# Reading an antibody interface on the ETV6 PNT domain

The antibody Fv studied here covers a surface of helices and loops on the PNT domain of the bovine transcription factor ETV6. The site includes an acidic N-terminal stretch, a hydrophobic patch, and a helix end that leads into a loop with exposed backbone.

Target: ALRMEEDSIRLPAHLRLQPMFWSRDDVAQWLKWAENEFSLRPIDSNTFEMNGKALLLLTKEDFRYRSPHSGDVLYELLQHILKQR

Starting design: VH: EVQLLESGGGLVQPGGSLRLSCAASGFTFSSYGMSWVRQAPGKGLEWVSSINNDGSTIYYADSVKGRFTISRDNSKNTLYLQMNSLRAEDTAVYYCARGTPWRPSTAKSMEVWGQGTTVTVSS VL: QAVLTQPASLSASPGASASLTCTLRSGIGVRFKNIYWYQQKPGSPPQYLLRYLTDSEKQQGSGVPSRFSGSKDASANAGILLISGLQSEDEADYYCMINHSNGRVFGGGTKLTVL

Here is the predicted structure of the unmutated complex.
Amino acid sequence: ALRMEEDSIRLPAHLRLQPMFWSRDDVAQWLKWAENEFSLRPIDSNTFEMNGKALLLLTKEDFRYRSPHSGDVLYELLQHILKQR
Amino acid sequence: EVQLLESGGGLVQPGGSLRLSCAASGFTFSSYGMSWVRQAPGKGLEWVSSINNDGSTIYYADSVKGRFTISRDNSKNTLYLQMNSLRAEDTAVYYCARGTPWRPSTAKSMEVWGQGTTVTVSS
Amino acid sequence: QAVLTQPASLSASPGASASLTCTLRSGIGVRFKNIYWYQQKPGSPPQYLLRYLTDSEKQQGSGVPSRFSGSKDASANAGILLISGLQSEDEADYYCMINHSNGRVFGGGTKLTVL
Repeated sequence: ALRMEEDSIRLPAHLRLQPMFWSRDDVAQWLKWAENEFSLRPIDSNTFEMNGKALLLLTKEDFRYRSPHSGDVLYELLQHILKQR
Repeated sequence: EVQLLESGGGLVQPGGSLRLSCAASGFTFSSYGMSWVRQAPGKGLEWVSSINNDGSTIYYADSVKGRFTISRDNSKNTLYLQMNSLRAEDTAVYYCARGTPWRPSTAKSMEVWGQGTTVTVSS
Repeated sequence: QAVLTQPASLSASPGASASLTCTLRSGIGVRFKNIYWYQQKPGSPPQYLLRYLTDSEKQQGSGVPSRFSGSKDASANAGILLISGLQSEDEADYYCMINHSNGRVFGGGTKLTVL
């Protein structure tokens, strides 16, 4: 069958566990991956100094406040990743 | 001024080989991913290959895999395309292009373009 | 089915607006794709116009007038290049491009005629 995978976001292997279980370093690695994968403007590594549990508590407005250029994309990407799992 | 100048095009028989060069100036070449894009006469643009800033990551279009090799020499500010087993459908103007300055991965954009060099594959 | 589909031609009057579409193949969603736009005039290499991912994550090419802008139509699964205040020098071929499966894919191009 033709794959729905053409729409799928393929995370690096070390980030394929659920975001709830991401360490602080995992979140930092996720930001770097997203920056490169989606050609985002540079994201300061200090923008989301938190683990996955904390990250999941942030609202879209929180993402937008912390990262005015990329916050909306990062929030939507996180929601997409959660839906895929 | 940022400049990209392609050279090495010409007339070659099918099955032949040709090496294209792209001389870069006006920017820190080693900080950028680069691409080759071609355009057959009267046709649209077709991506050929991309290479990241240090040459460690390379991608090819399916139509050229196994026949073309992209490379770079950062000490000479030069991008190369080695083309082997040339076919008539490889006839095109070949452009080199530079990616986005803030992302040193493979060129996902093509923000600066050269003038192109013409490759004609014909008996 | 082509990865990107663009209409072959489009005509519009000086001073009007032109809306150029770039439709992604079924199975490839536009939501997370950067849509890159290029202009090519006869006898010249392509020139980069802009990149659009979202309203807050986009980039205008160096020296490209603000009358060129990008957007997306999610219901049509398409990227859009809007050219407002059309001028005669805007007559050119326009290509969209996306990154897909580690490759770069161009649309077939739209020839814009300003008459």

All structures and binding outcomes here are computer predictions, not measurements. Numbering is sequential along each chain. Binder residues are marked heavy or light, and all others belong to the target. Each mutant is compared with its parent, the best design so far.

At the start, CDR-H3 meets the target's helix end at E35 to E37. CDR-L1 reaches from target E6 to the patch around F38 and L77, while CDR-L2 covers L40, R41, H69, S70 and V73.

## The helix end and the hydrophobic patch

The predicted effect of heavy W102→F, heavy K108→S and light E57→T on binding is strongly detrimental. Serine loses the lysine's hydrogen bonds to the backbone of target N36 and E37. Threonine keeps packing on L40 but exchanges bonds to S70 and the R41 backbone for one to the H69 backbone. Both replacements may simply be too short.

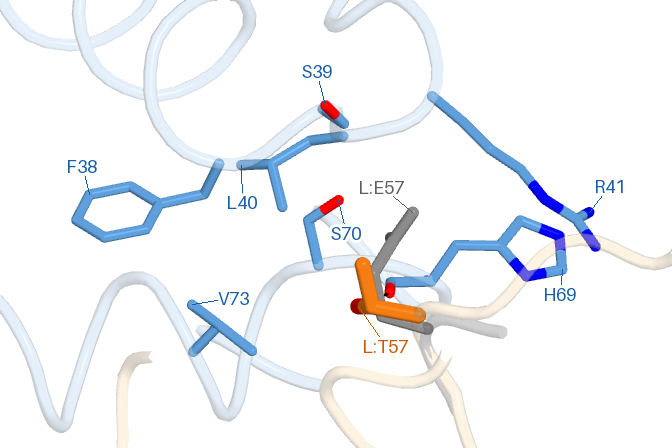
Light E57→T near target L40, R41, H69 and S70, with the old side chain gray, the new one orange and target residues blue. Here and below, any dashes link polar atoms that lie close in one sampled model; the text follows the consensus of the predictions, so the two can differ.

According to the prediction, heavy R103→Y, light R31→N and light N34→L make the binder much worse at holding the target. Tyrosine packs and hydrogen-bonds along the helix end, but removing the arginines costs salt bridges to target E35 and E76. Leucine has no polar side-chain group to keep asparagine's bond to the F38 backbone.

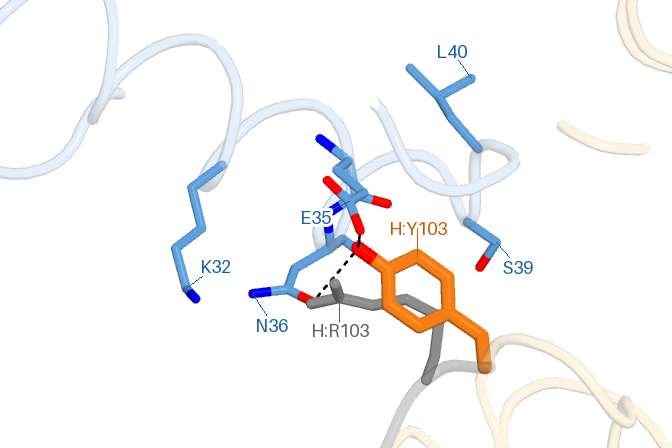
Heavy R103→Y near target E35, N36, S39 and L40.

Computed scoring places light G27→D, F32→Y and H100→K far below the parent. The phenylalanine lies against target I9, F38, E76, L77 and H80. Tyrosine reaches M4 but leaves the last three, perhaps because its hydroxyl fits poorly there. Lysine loses histidine's packing on E6, and aspartate brings negative charge near an already acidic stretch.

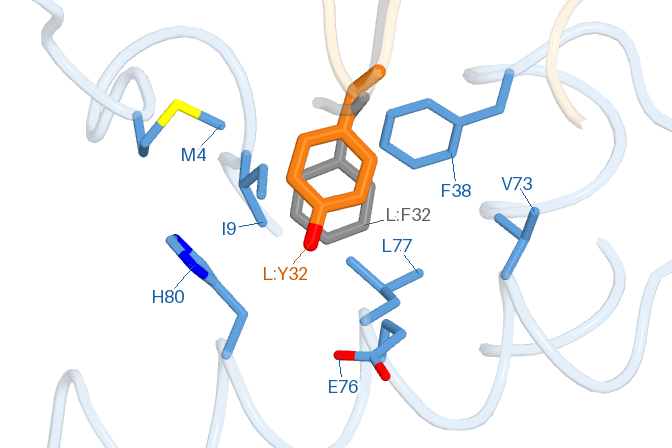
Light F32→Y among target M4, I9, F38, E76, L77 and H80.

Heavy S105→Q, light F32→N and light N34→A have a strongly detrimental effect on modelled binding. The mutant cannot be placed reliably on the target, so its contacts are unknown. The serine has no stable contact to lose, but the light changes remove the aromatic ring from the patch and the amide that bonds to the target F38 backbone.

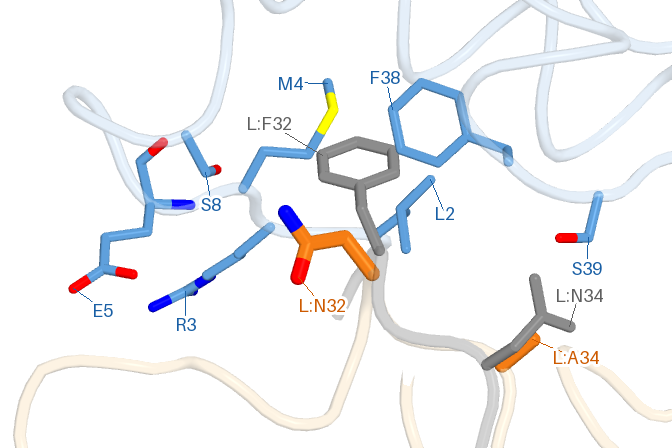
Light F32→N and N34→A, drawn with target residues including M4, F38 and S39.

With heavy W102→I, R103→G and K108→A, the binder is predicted to hold the target less well. None of the new residues keeps a lasting contact. The tryptophan only grazes the target in the parent, so the likelier costs are the salt bridge to target E35 and the hydrogen bonds to N36 and E37.

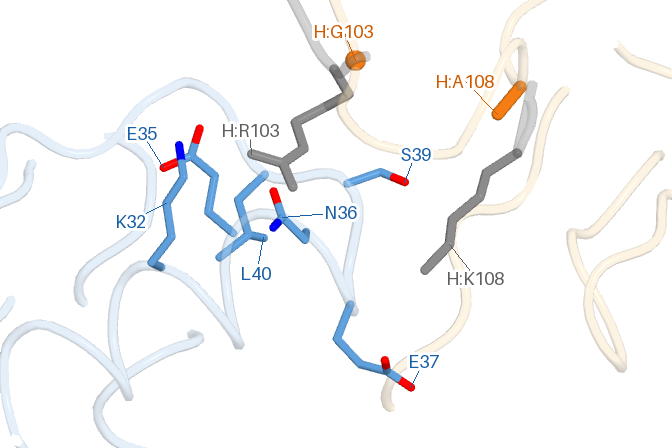
Heavy R103→G and K108→A near target E35, N36 and E37.

The calculation places heavy R103→Q, heavy T106→N and light S101→R above the parent, and all three are carried forward. Glutamine gives up the salt bridge to target E35 but bonds to its backbone and rests on S39. Two previously idle positions join in: asparagine hydrogen-bonds to N36, and arginine lies against acidic E6. Together these gains may outweigh the lost charge pair.

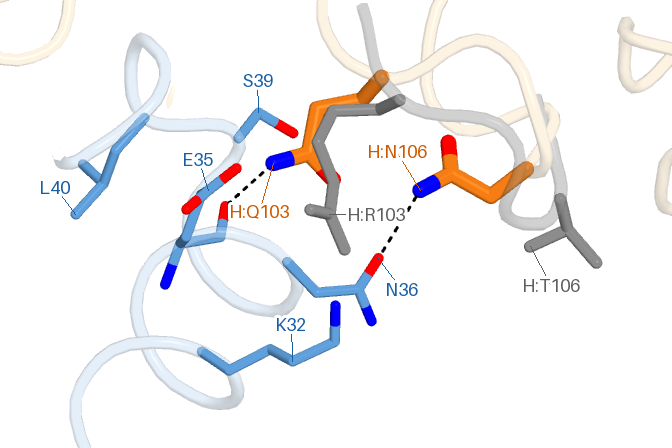
Heavy R103→Q and T106→N near target E35, N36 and S39.

## The acidic stretch and the surface beneath CDR-L2

The expected effect of light S26→K, I28→A and N34→D on binding is strongly unfavorable. Lysine finds no partner, and alanine loses isoleucine's packing on target D7. Aspartate, which cannot donate a hydrogen bond as asparagine does, loses the link to the F38 backbone. Light F32 also slips off I9 and F38.

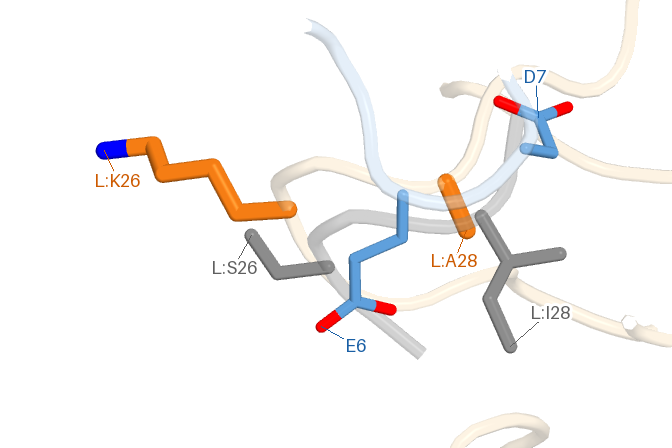
Light I28→A and S26→K near target E6 and D7.

According to the prediction, light G29→K, R31→I and E57→W leave the binder with a much weaker hold. Lysine sits near the like charge of target K83, and isoleucine touches E76 without the salt bridge. Tryptophan still covers L40 and R41 but trades glutamate's hydrogen bonds for one to the S39 backbone. Packing seems a poor substitute for these polar pairings.

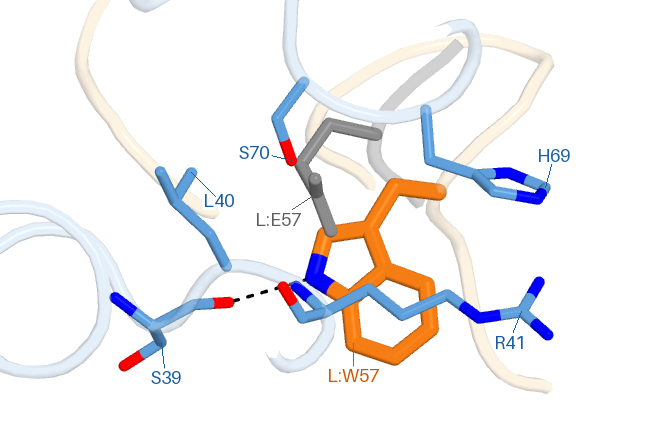
Light E57→W near target S39, L40, R41 and S70.

Computed scoring puts heavy E111→D, light N34→S and light L53→I below the parent. Neither acid at heavy 111 engages the target. Serine loses the bond to the target F38 backbone, and isoleucine only brushes V73, where leucine packs. New hydrogen bonds elsewhere, to D7 and S39, apparently do not compensate.

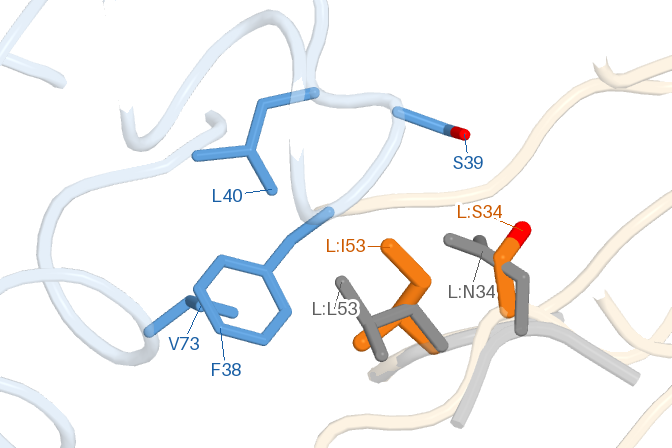
Light L53→I and N34→S near target F38, S39, L40 and V73.

The modelled effect of heavy W102→V, heavy Q103→Y and light S56→Y on binding is detrimental. Valine gains contact with target R41, but each tyrosine packs at the expense of a hydrogen bond to target backbone, at E35 for the heavy change and at H69 for the light. Heavy K108 also lets go of N36, so lost hydrogen bonds may explain the decline.

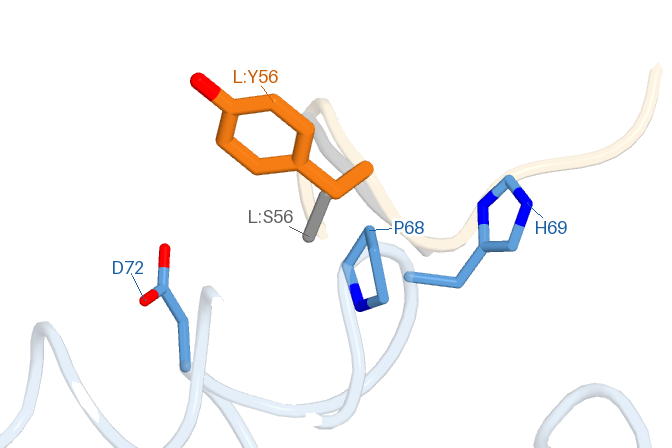
Light S56→Y near target P68, H69 and D72.

Heavy K108→A, light N34→S and light L53→I are predicted to make the binder far worse at holding the target. The light pair loosens as it does alongside heavy E111→D, and alanine also drops the bonds to the backbone of target N36 and E37. The larger fall suggests that the lysine matters, although the two mutants also differ at heavy 111.

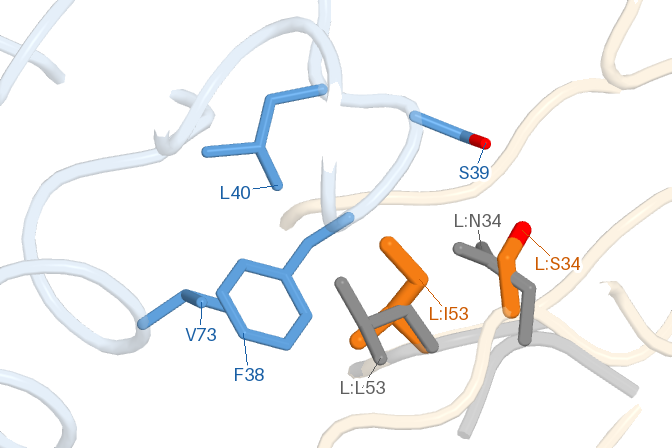
Light L53→I and N34→S beside target F38, S39, L40 and V73.

The calculation places light L53→W, E57→Y and H100→N far below the parent. No dependable arrangement of the complex emerges, so the new contacts cannot be read. The large rings may crowd the surface where leucine meets target V73 and glutamate bonds to R41 and S70.

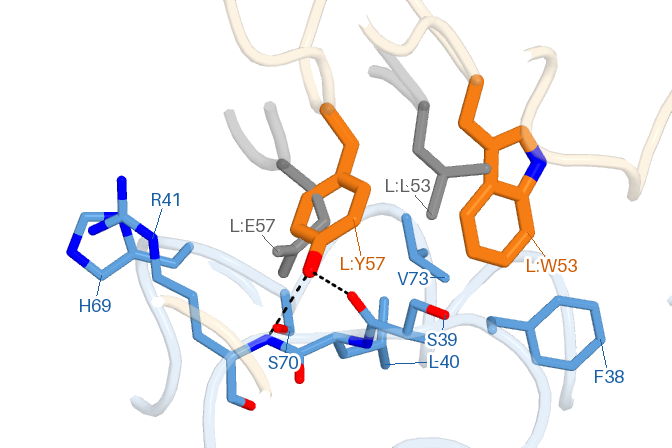
Light E57→Y and L53→W, drawn with target L40, R41, S70 and V73.

The predicted effect of heavy P101→D, light N34→M and light L53→I on binding is favorable, and this mutant becomes the parent. Methionine trades the bond to the target F38 backbone for packing against S39, and isoleucine now reaches both L40 and V73. Nearby, heavy W102 settles onto L40 and light E57 gains a salt bridge with R41. The aspartate makes no lasting contact, though replacing proline may reshape CDR-H3. Since light L53→I also appears in poorer mutants, its value may depend on its neighbors.

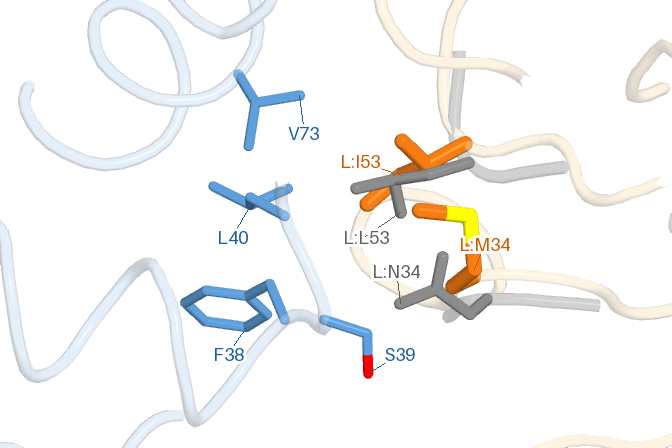
Light L53→I and N34→M near target F38, S39, L40 and V73.

## CDR-H3 and the target loop from S39 to P42

According to the prediction, heavy Q103→N, heavy K108→R and light R101→S make the binder slightly worse at holding the target. In this parent, glutamine bonds to the backbone of both target E35 and L40, while the shorter asparagine reaches only L40. Arginine preserves lysine's bond to N36, which may help keep the cost small. Serine gives up the salt bridge that light R101 now makes with E6.

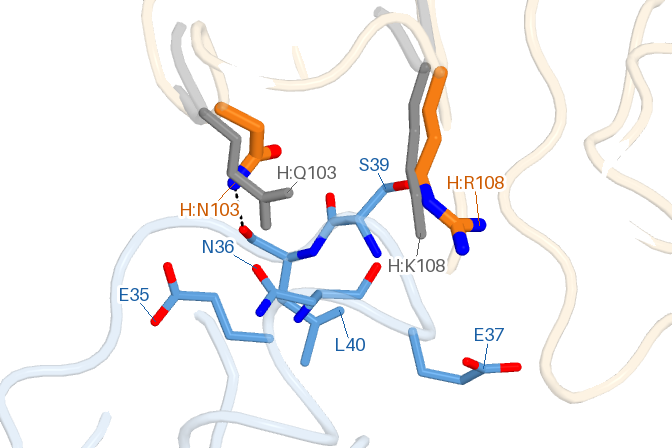
Heavy Q103→N and K108→R near target E35, N36 and L40.

Computed scoring places heavy N52→S, T100→D and E111→A slightly above the parent, and the changes are kept. None of these positions holds a stable target contact before or after. Elsewhere, heavy N106 regains its bond to target N36 while heavy Q103 leaves E35. The contacts do not clearly explain this small gain.

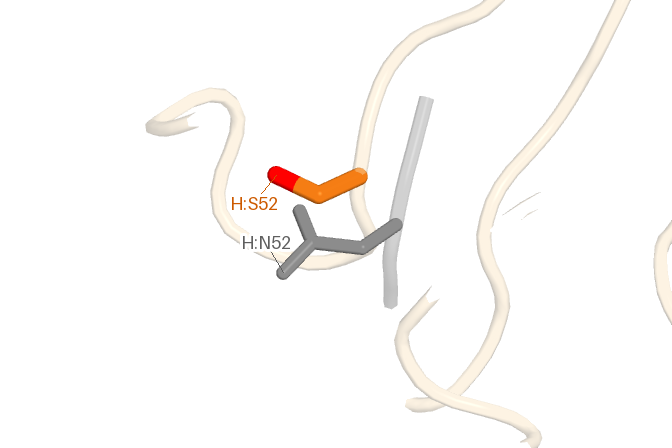
Heavy N52→S, with no target residue close enough to be drawn.

The expected effect of heavy N106→L, heavy K108→H and light K58→D on binding is strongly detrimental. Leucine and histidine both lie against target N36, but neither hydrogen-bonds to it, and histidine bonds to S39 instead. Aspartate retains the main-chain bond to R41 despite reversing the charge. The lost bonds to N36, together with heavy W102 lifting off L40 and P42, are plausible causes.

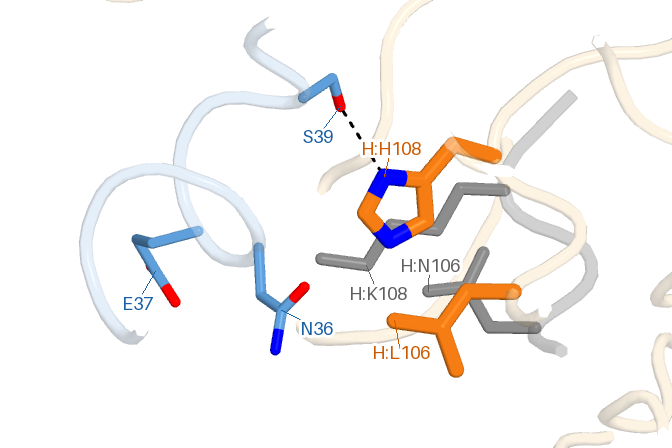
Heavy K108→H and N106→L near target N36, E37 and S39.

With heavy W102→I, heavy N106→S and light R101→S, the binder is predicted to hold the target less well. Tryptophan spans target L40, R41 and P42, whereas isoleucine covers only R41. The serines, probably too short to reach, lose the hydrogen bond to N36 and the salt bridge to E6.

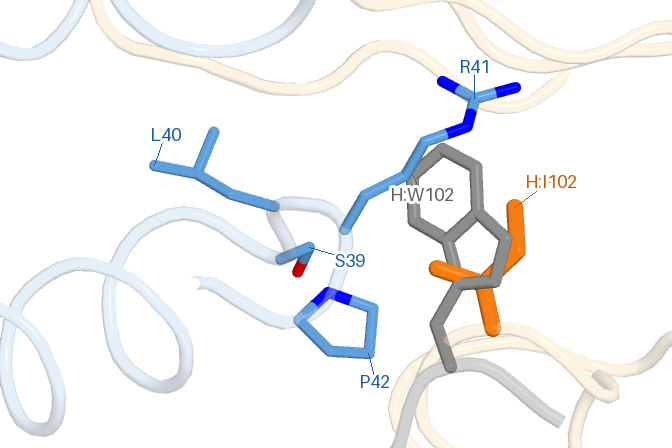
Heavy W102→I near target S39, L40, R41 and P42.

## The whole interface

The best design carries heavy N52→S, T100→D, P101→D, R103→Q, T106→N and E111→A, with light N34→M, L53→I and S101→R. Its predicted binding is far better than that of the starting design, and its interface is modelled with confidence.

Final design: VH: EVQLLESGGGLVQPGGSLRLSCAASGFTFSSYGMSWVRQAPGKGLEWVSSISNDGSTIYYADSVKGRFTISRDNSKNTLYLQMNSLRAEDTAVYYCARGDDWQPSNAKSMAVWGQGTTVTVSS VL: QAVLTQPASLSASPGASASLTCTLRSGIGVRFKMIYWYQQKPGSPPQYLLRYITDSEKQQGSGVPSRFSGSKDASANAGILLISGLQSEDEADYYCMINHRNGRVFGGGTKLTVL

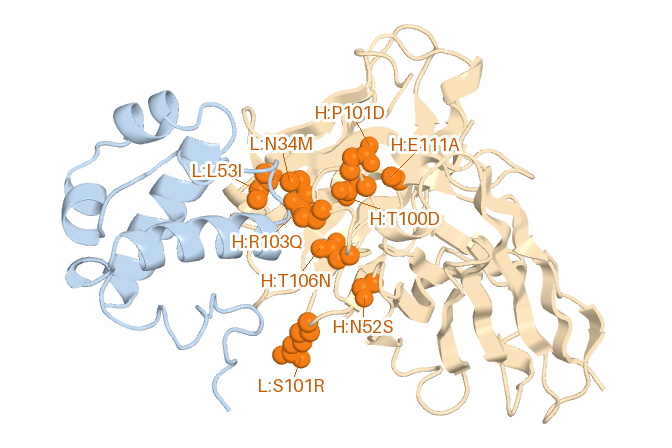
The final complex, with the target pale blue, the binder pale orange and side chains that differ from the start as orange spheres.

Because every mutant combines several changes, preferences at single positions remain inferences. On the light chain, the predictions favor phenylalanine at 32 against the hydrophobic patch, and methionine at 34 together with isoleucine at 53 against target S39 and L40. Around this core they favor complementary charges: light R25 and R101 for target E6, light K33 for D7, light R31 for E76, and light E57 for R41. Light I28 adds packing on the acidic stretch, and the small, polar light S56 bonds to target H69.

On the heavy chain, they favor a broad aromatic ring at 102 over target L40 to P42, amides at 103 and 106, and a long basic hydrogen-bond donor at 108 for the N36 backbone. They argue against polar substitutes for light F32, bulky rings in CDR-L2, and shortened or hydrophobic replacements for the heavy residues that bond to the target's helix end.